The target was TBCC domain-containing protein 1 (tbccd1) from Danio rerio.

Target sequence: PPGSRLVLMSQVCKQTLAKDSEKLNDVNIKLHRCSEAFIYLLSPLWSVTLDKCRNSTLVLGPVRTSVHIQSCENVRVVCVAGRLTIGGSFNCTIHSLTPTRPLLLPGNASLTLGPFHTQYPTLEDHMASAGLAVVPNLWNQPLLFGV

Starting antibody Fv, numbered sequentially along each chain: VH: QVQLVQSGAEVKKPGASVKVSCKASGYTFTRYAMNWMRQAPGQGLEWMGWIIPNLGIATYADKFQGRVTFTLDTSISTAYMELSRLRSDDTAVYYCARDYGFTWEFDYWGQGTLVTVSS VL: DVVMTQSPLSLPVTLGQPASISCRSSQSLVHSDGNTYLHWYLQKPGQSPQLLIYKVSNRDSGVPDRFSGSGSGTDFTLKISRVEAEDVGVYYCMQGTYYPYTFGQGTKLEIK

Here is the predicted structure of the unmutated complex.
Amino acid sequence: PPGSRLVLMSQVCKQTLAKDSEKLNDVNIKLHRCSEAFIYLLSPLWSVTLDKCRNSTLVLGPVRTSVHIQSCENVRVVCVAGRLTIGGSFNCTIHSLTPTRPLLLPGNASLTLGPFHTQYPTLEDHMASAGLAVVPNLWNQPLLFGV
Amino acid sequence: QVQLVQSGAEVKKPGASVKVSCKASGYTFTRYAMNWMRQAPGQGLEWMGWIIPNLGIATYADKFQGRVTFTLDTSISTAYMELSRLRSDDTAVYYCARDYGFTWEFDYWGQGTLVTVSS
Amino acid sequence: DVVMTQSPLSLPVTLGQPASISCRSSQSLVHSDGNTYLHWYLQKPGQSPQLLIYKVSNRDSGVPDRFSGSGSGTDFTLKISRVEAEDVGVYYCMQGTYYPYTFGQGTKLEIK
Repeated sequence: PPGSRLVLMSQVCKQTLAKDSEKLNDVNIKLHRCSEAFIYLLSPLWSVTLDKCRNSTLVLGPVRTSVHIQSCENVRVVCVAGRLTIGGSFNCTIHSLTPTRPLLLPGNASLTLGPFHTQYPTLEDHMASAGLAVVPNLWNQPLLFGV
Repeated sequence: QVQLVQSGAEVKKPGASVKVSCKASGYTFTRYAMNWMRQAPGQGLEWMGWIIPNLGIATYADKFQGRVTFTLDTSISTAYMELSRLRSDDTAVYYCARDYGFTWEFDYWGQGTLVTVSS
Repeated sequence: DVVMTQSPLSLPVTLGQPASISCRSSQSLVHSDGNTYLHWYLQKPGQSPQLLIYKVSNRDSGVPDRFSGSGSGTDFTLKISRVEAEDVGVYYCMQGTYYPYTFGQGTKLEIK
């Protein structure tokens, strides 16, 4: 069932990890302590958490529920997501399409937010399957919480 | 028929910059990462980095960080590599190559651009 | 950086005879996804490199079946069962498992 599986990608270092397999459809992803990595997960996903990653680039297929970025440093993220939450992160750049206001928790510094403008052949189909087709983009309307 | 056509040979003096173009045709430009390699005369191949056209995100090998910039113009399906503060050991043939599926399988290469740096 | 070491660096071969090129990496090329991103390229005289073998043993489209790749971990081999005149050039192994991506020094195949 959707959202029932967790895939942990831990300590991916100095590698490019690219997946577009239907096996990742509606999966929860946790990326933990990845460094100097380029990670492309081009499937419709259920949720994504980035925790303690550094010096890395992530390009995600549409995420039905949420993308959480926590305790990251020098990370670039490109995503379409239902919700976007960022905390404890330094010198990160997030290009997003999200129909909810990005939630900025305490501990962030030097964040750059920008609009999503990525394309790949099945992107529109993936957006539809994640329930994110034809939604407004609120990337530039962050909400500060606990600050 | 996939083609990558690069700009012509260049002669530069030390300290100058050079910008090499790579025009793609025969495929959807934005689906594939563009990689840059170089090959000094009589030497092997060296990877310089890559750019993802739709994202505009470039990654540079540490050796070139601070001296190389990858850019692109998606309206004409063209990638650019600019290398600054040229030295004589930058003399090389510079290649663009398409990355098939983020697997570093460079399935199509440009014809190469000779850049000569001499005083 | 991962060092890719090829041998021999020069390979004179009689037409119709087999050829074998070795490539050794300074560390395992098995990626965290289970694949081994070891590729072989041929650069014919005056031309750009061209892909021959990807992921150790898979021939690219249009590559004759006299070319084969094998190996695992740190040791890899490219074999040509019967060398033809069109096979002349420099062969490079390349690893795409670890950033930065690196090539071997090249093996120059010549007809003697």

All structures and effects on binding were predicted computationally rather than measured.

The first mutant, heavy-chain I52->N + N54->I + A58->T, was predicted to be neutral. Position 52 largely lost its packing against target Y40, and position 54 gave up a hydrogen bond to the backbone of target Q119, which suggested that this bond was dispensable. Heavy-chain L55 left target V59 while heavy-chain I57 gained target F38, possibly an even exchange. The starting design remained the baseline.

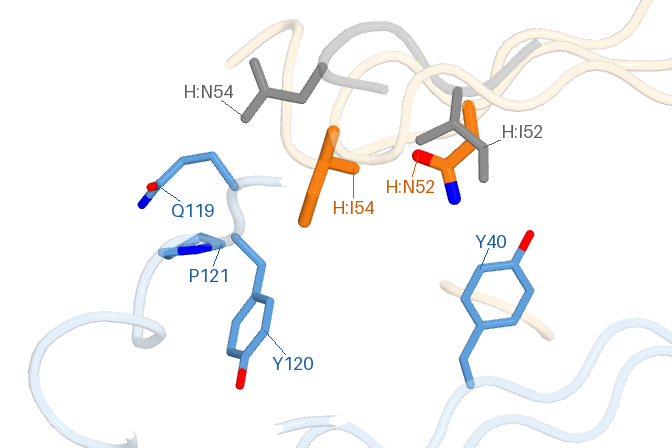
Heavy-chain N54->I and I52->N, with old side chains (gray) overlaid on the new pose (orange) beside target Y40, Q119 and Y120 (blue). Dashes in these pictures mark polar contacts in a single prediction; only those that persist from model to model count as bonds in the text.

Heavy-chain N54->L + W104->Y with light-chain H31->S + S32->A was predicted to weaken binding and was discarded. The mutant could not be placed reliably on the target. In the baseline, heavy-chain W104 lay against target T16, and light-chain H31 and S32 hydrogen-bonded to the target T16 backbone and Q15, respectively. Smaller side chains may have loosened this attachment.

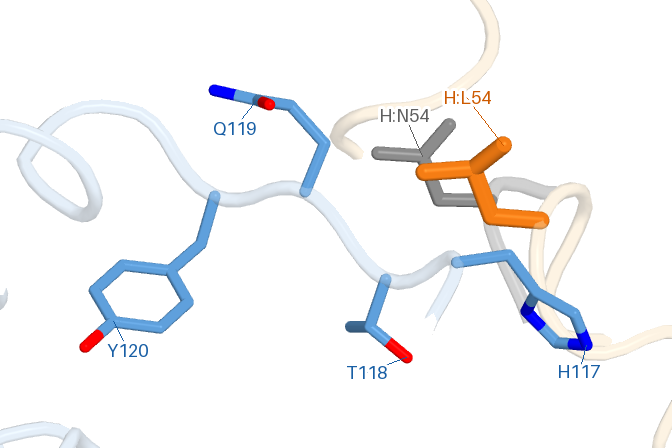
Heavy-chain N54->L near target H117, T118, Q119 and Y120.

Diminished binding was also predicted for heavy-chain N54->S + L55->S + I57->Y + W104->H, leaving the baseline unchanged. No dependable complex emerged, but serine could hardly have reproduced the packing of leucine against target V59, V78 and T118, and histidine offered target T16 a smaller, more polar ring than tryptophan.

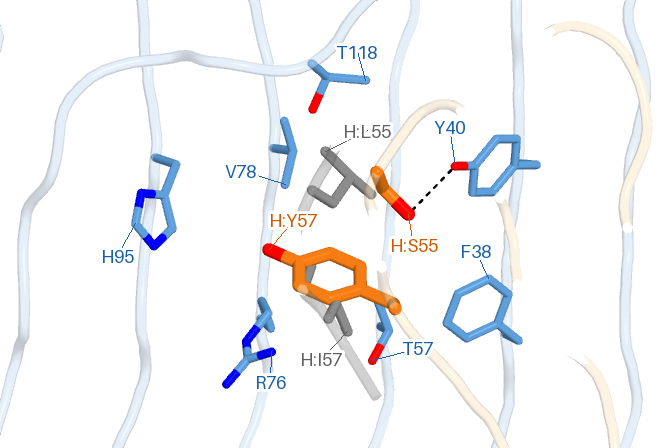
Heavy-chain I57->Y and L55->S with target F38, Y40, R76, V78 and T118.

Heavy-chain I52->S + N54->I + L55->F + I57->T + A58->E was predicted to strengthen binding and became the baseline. F55 retained contact with target V59 and T118 and reached Y40 and L42 in place of V78, a largely hydrophobic patch suited to an aromatic ring. Heavy-chain T57 traded packing against target R76 for a hydrogen bond to Y40, which heavy-chain S52 no longer touched. I54 settled against target Y120, E58 grazed target F38, and light-chain Y99 gained packing with target Q15 and a hydrogen bond to T16. No single substitution could be credited.

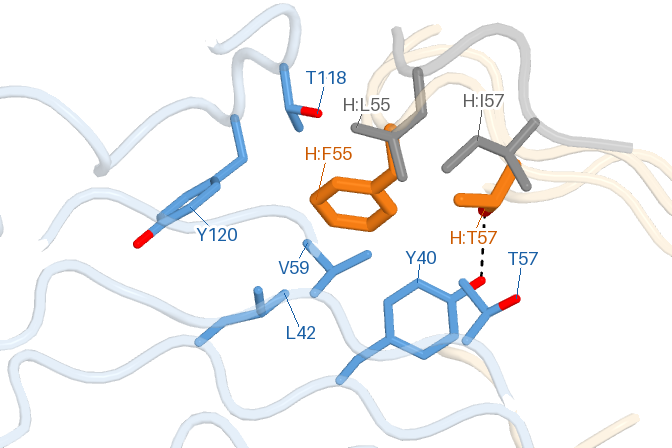
Heavy-chain L55->F and I57->T among target Y40, L42, V59 and T118, with the old binder overlaid on the new pose.

The pair heavy-chain T57->I + F102->Y was predicted to be strongly deleterious and was rejected. Isoleucine lacked the hydroxyl that had bonded to target Y40, while tyrosine added one to a ring that had rested against target A18 and Y40. That site may have had no room for a polar group, although the binding mode was too uncertain to tell.

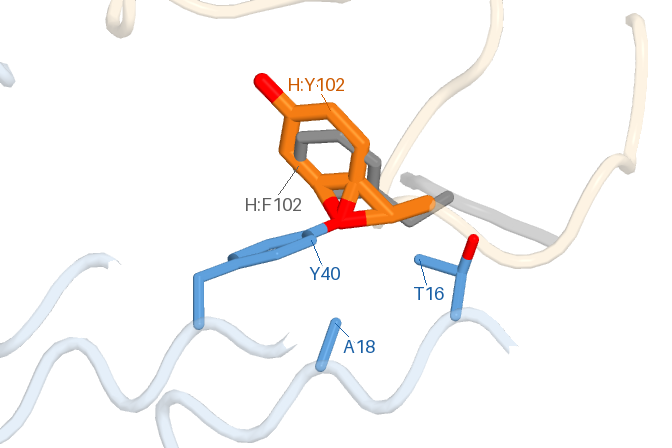
Heavy-chain F102->Y beside target T16, A18 and Y40.

Heavy-chain T57->I + E58->T + G101->R was predicted to be damaging and was not retained. No credible pose was obtained. Besides removing the hydroxyl that bonded to target Y40, the mutant replaced a glycine that had no stable target contact, where a bulky arginine might have altered the shape of CDR-H3.

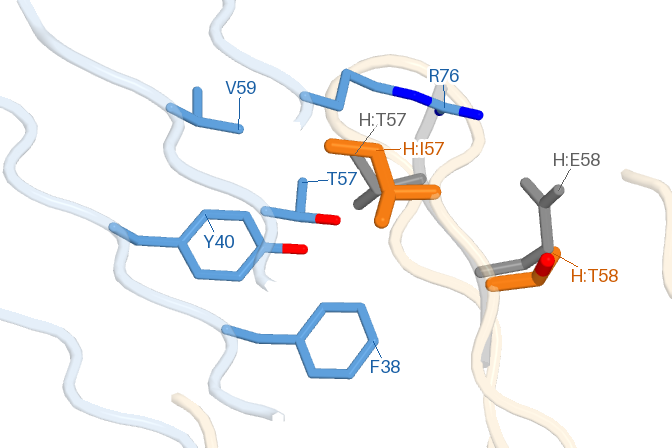
Heavy-chain T57->I and E58->T near target F38, Y40 and R76.

Heavy-chain T57->I + T59->K with light-chain N35->K was predicted to boost binding and was carried forward. Heavy-chain I57 exchanged the hydrogen bond for packing against target F38 and T57, so isoleucine here was unlikely to be the whole explanation for the two preceding losses. Heavy-chain K59 preserved contact with target F38, plausibly through its aliphatic stem, and light-chain K35 made no lasting contact. These contacts did not clearly explain the gain.

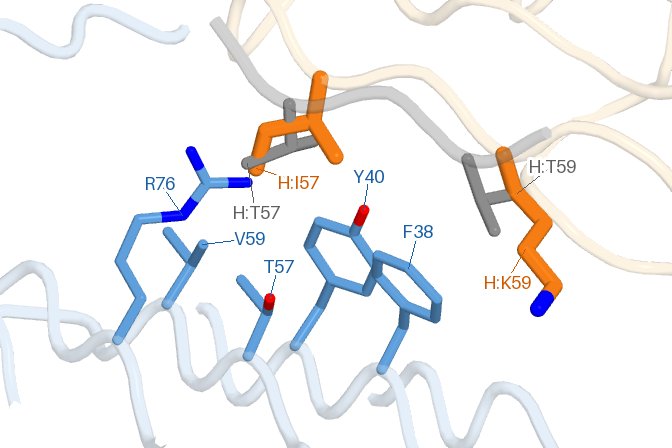
Heavy-chain T57->I and T59->K with target F38, Y40 and T57.

For heavy-chain E58->I with light-chain H31->S, binding was predicted to weaken sharply, and the baseline stood. The complex could not be modelled with confidence. E58 had only brushed target F38, whereas H31 had lain against target Q15 and L17 and hydrogen-bonded to the backbone between them. Serine was probably too short to do both jobs, though its effect was not isolated.

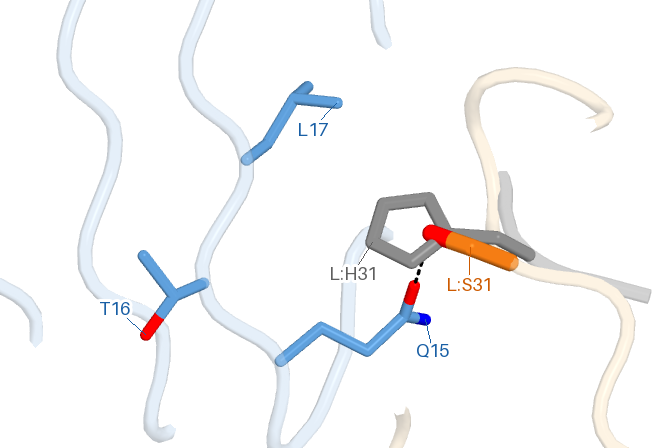
Light-chain H31->S alongside target Q15, T16 and L17.

Heavy-chain F102->S + W104->N was predicted to be severely damaging and was set aside. F102 had covered target T16, A18 and Y40, and W104 had also rested on T16. Small polar side chains presumably could not replace two aromatic rings on this strand surface, and the mutant had no well-defined placement.

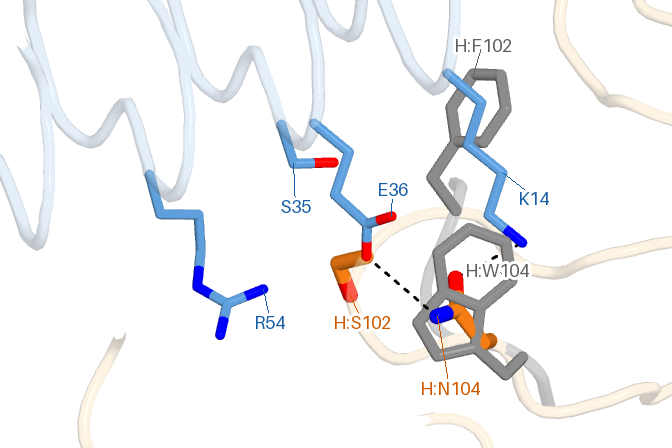
Heavy-chain F102->S and W104->N, with the old binder overlaid on the new pose and target K14, S35, E36 and R54 drawn.

The combination heavy-chain I57->T + T103->K was predicted to be advantageous and supplied the new baseline. Threonine restored the hydrogen bond to target Y40 at the expense of packing against target F38 and T57. The backbone of light-chain T97 gained a hydrogen bond to target Q15, while heavy-chain I54 lost target Y120. K103 made no persistent contact, so any contribution from it was probably indirect.

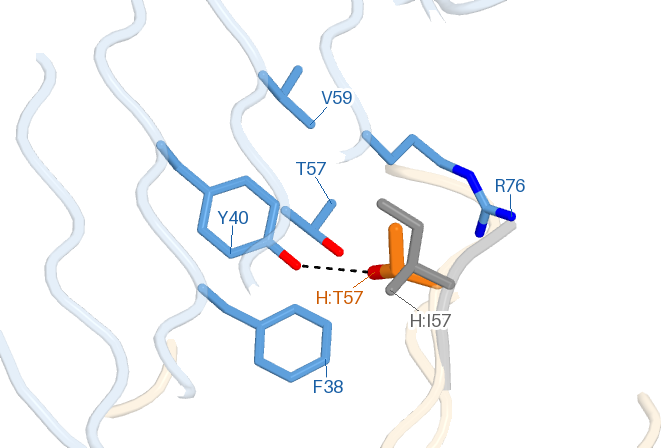
Heavy-chain I57->T beside target F38, Y40 and T57.

Heavy-chain T57->V + E58->T was predicted to diminish binding and was dropped. Valine, similar in shape to threonine but with a methyl in place of the hydroxyl, leaned on target F38 instead of bonding to Y40. Position 58 still only skimmed F38. The lost hydrogen bond was a plausible cause, but so was removal of the glutamate.

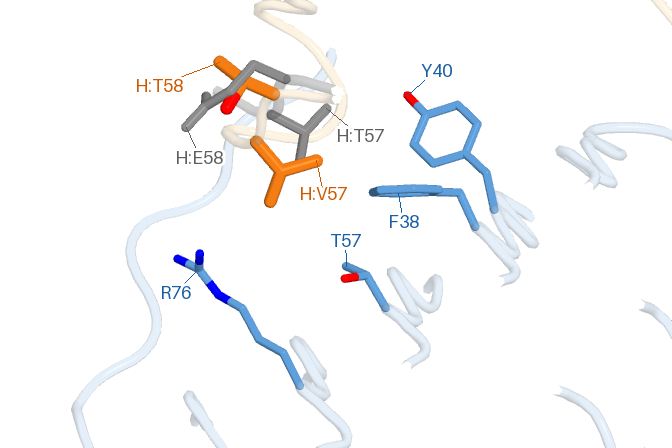
Heavy-chain T57->V and E58->T near target F38, Y40 and R76.

The single substitution light-chain D33->E was predicted to be deleterious, so aspartate was kept. The longer side chain packed more fully against target L17, and heavy-chain R31 gained contact with target P121, but the hydrogen bond from light-chain T97 to target Q15 disappeared. The extra methylene may have nudged the light chain out of its preferred position.

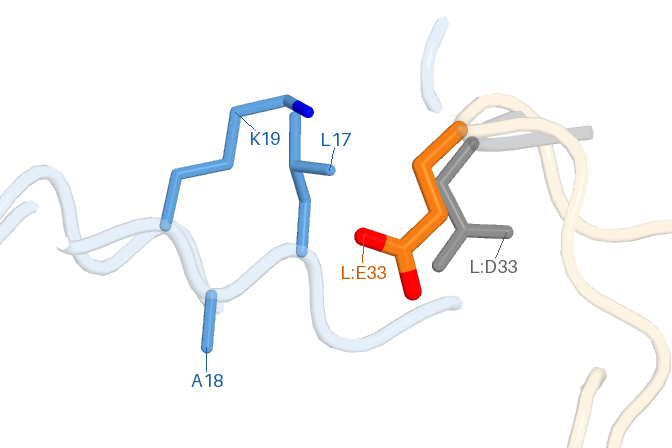
Light-chain D33->E next to target L17, A18 and K19.

Heavy-chain E58->T + K59->R + K103->T was predicted to weaken binding greatly and was not adopted. Contacts at the substituted positions hardly changed. Elsewhere, heavy-chain F55 lost target Y40 and L42, and light-chain T97 lost its bond to target Q15. New packing of heavy-chain R31, W50 and I54 against target P121, Y40 and Y120, respectively, apparently did not compensate.

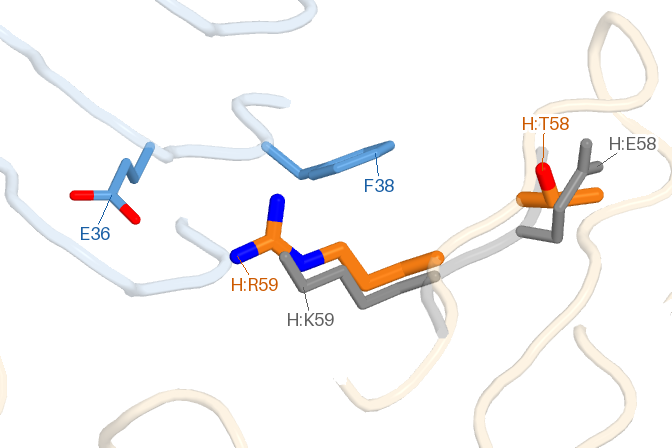
Heavy-chain K59->R and E58->T with target E36 and F38.

Heavy-chain T30->S + A33->V + G56->D with light-chain G34->D was predicted to be slightly beneficial and was retained. Of the new residues, only D56 reached the target, lightly touching R76 and H117. An acidic group near arginine could have offered some electrostatic attraction, but such marginal contact left the small gain largely unexplained.

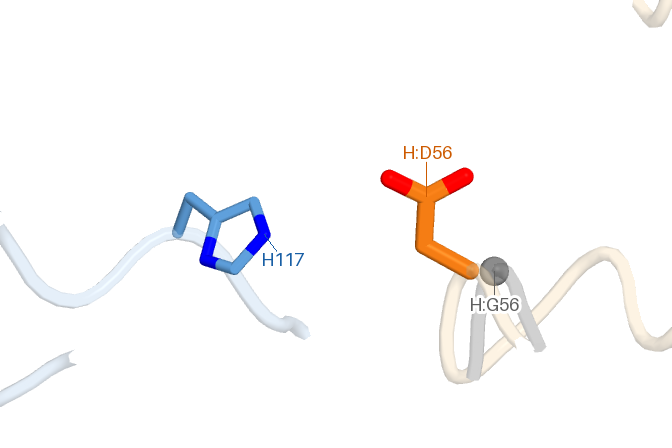
Heavy-chain G56->D near target H117.

This mutant was the best design overall and was predicted to bind far more strongly than the starting antibody, although its interface was modelled with only moderate confidence. It carried heavy-chain T30->S + A33->V + I52->S + N54->I + L55->F + G56->D + I57->T + A58->E + T59->K + T103->K and light-chain G34->D + N35->K.

Final design: VH: QVQLVQSGAEVKKPGASVKVSCKASGYTFSRYVMNWMRQAPGQGLEWMGWISPIFDTEKYADKFQGRVTFTLDTSISTAYMELSRLRSDDTAVYYCARDYGFKWEFDYWGQGTLVTVSS VL: DVVMTQSPLSLPVTLGQPASISCRSSQSLVHSDDKTYLHWYLQKPGQSPQLLIYKVSNRDSGVPDRFSGSGSGTDFTLKISRVEAEDVGVYYCMQGTYYPYTFGQGTKLEIK

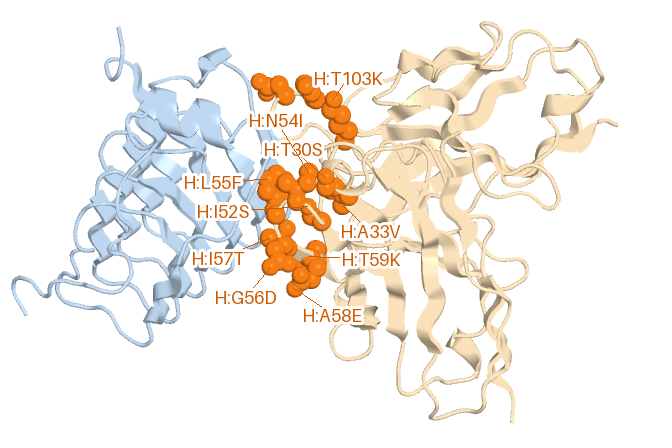
The final complex, with the target pale blue, the binder pale orange and side chains that differ from the start shown as orange spheres.

Taken together, the predictions favored a binder that covered the hydrophobic surface around target F38 and Y40 while hydrogen-bonding along target K14 to T16. On the heavy chain, this meant aromatic W50, F55, F102 and W104, supported by I54 against target Y120 and K59 against target F38. Heavy-chain position 57 accommodated either isoleucine for packing or, as in the best design, threonine for a hydrogen bond to target Y40. On the light chain, H31, S32, Y99 and the T97 backbone supplied the hydrogen bonds, with Y98 resting against target K14.

The predictions disfavored lengthening light-chain D33, as well as every mutant that replaced heavy-chain F102, heavy-chain W104 or light-chain H31. The same held for heavy-chain E58 once introduced, despite its scant contact. Because those four residues were only ever replaced alongside others, their individual importance remained an inference, but the predictions favored leaving them in place.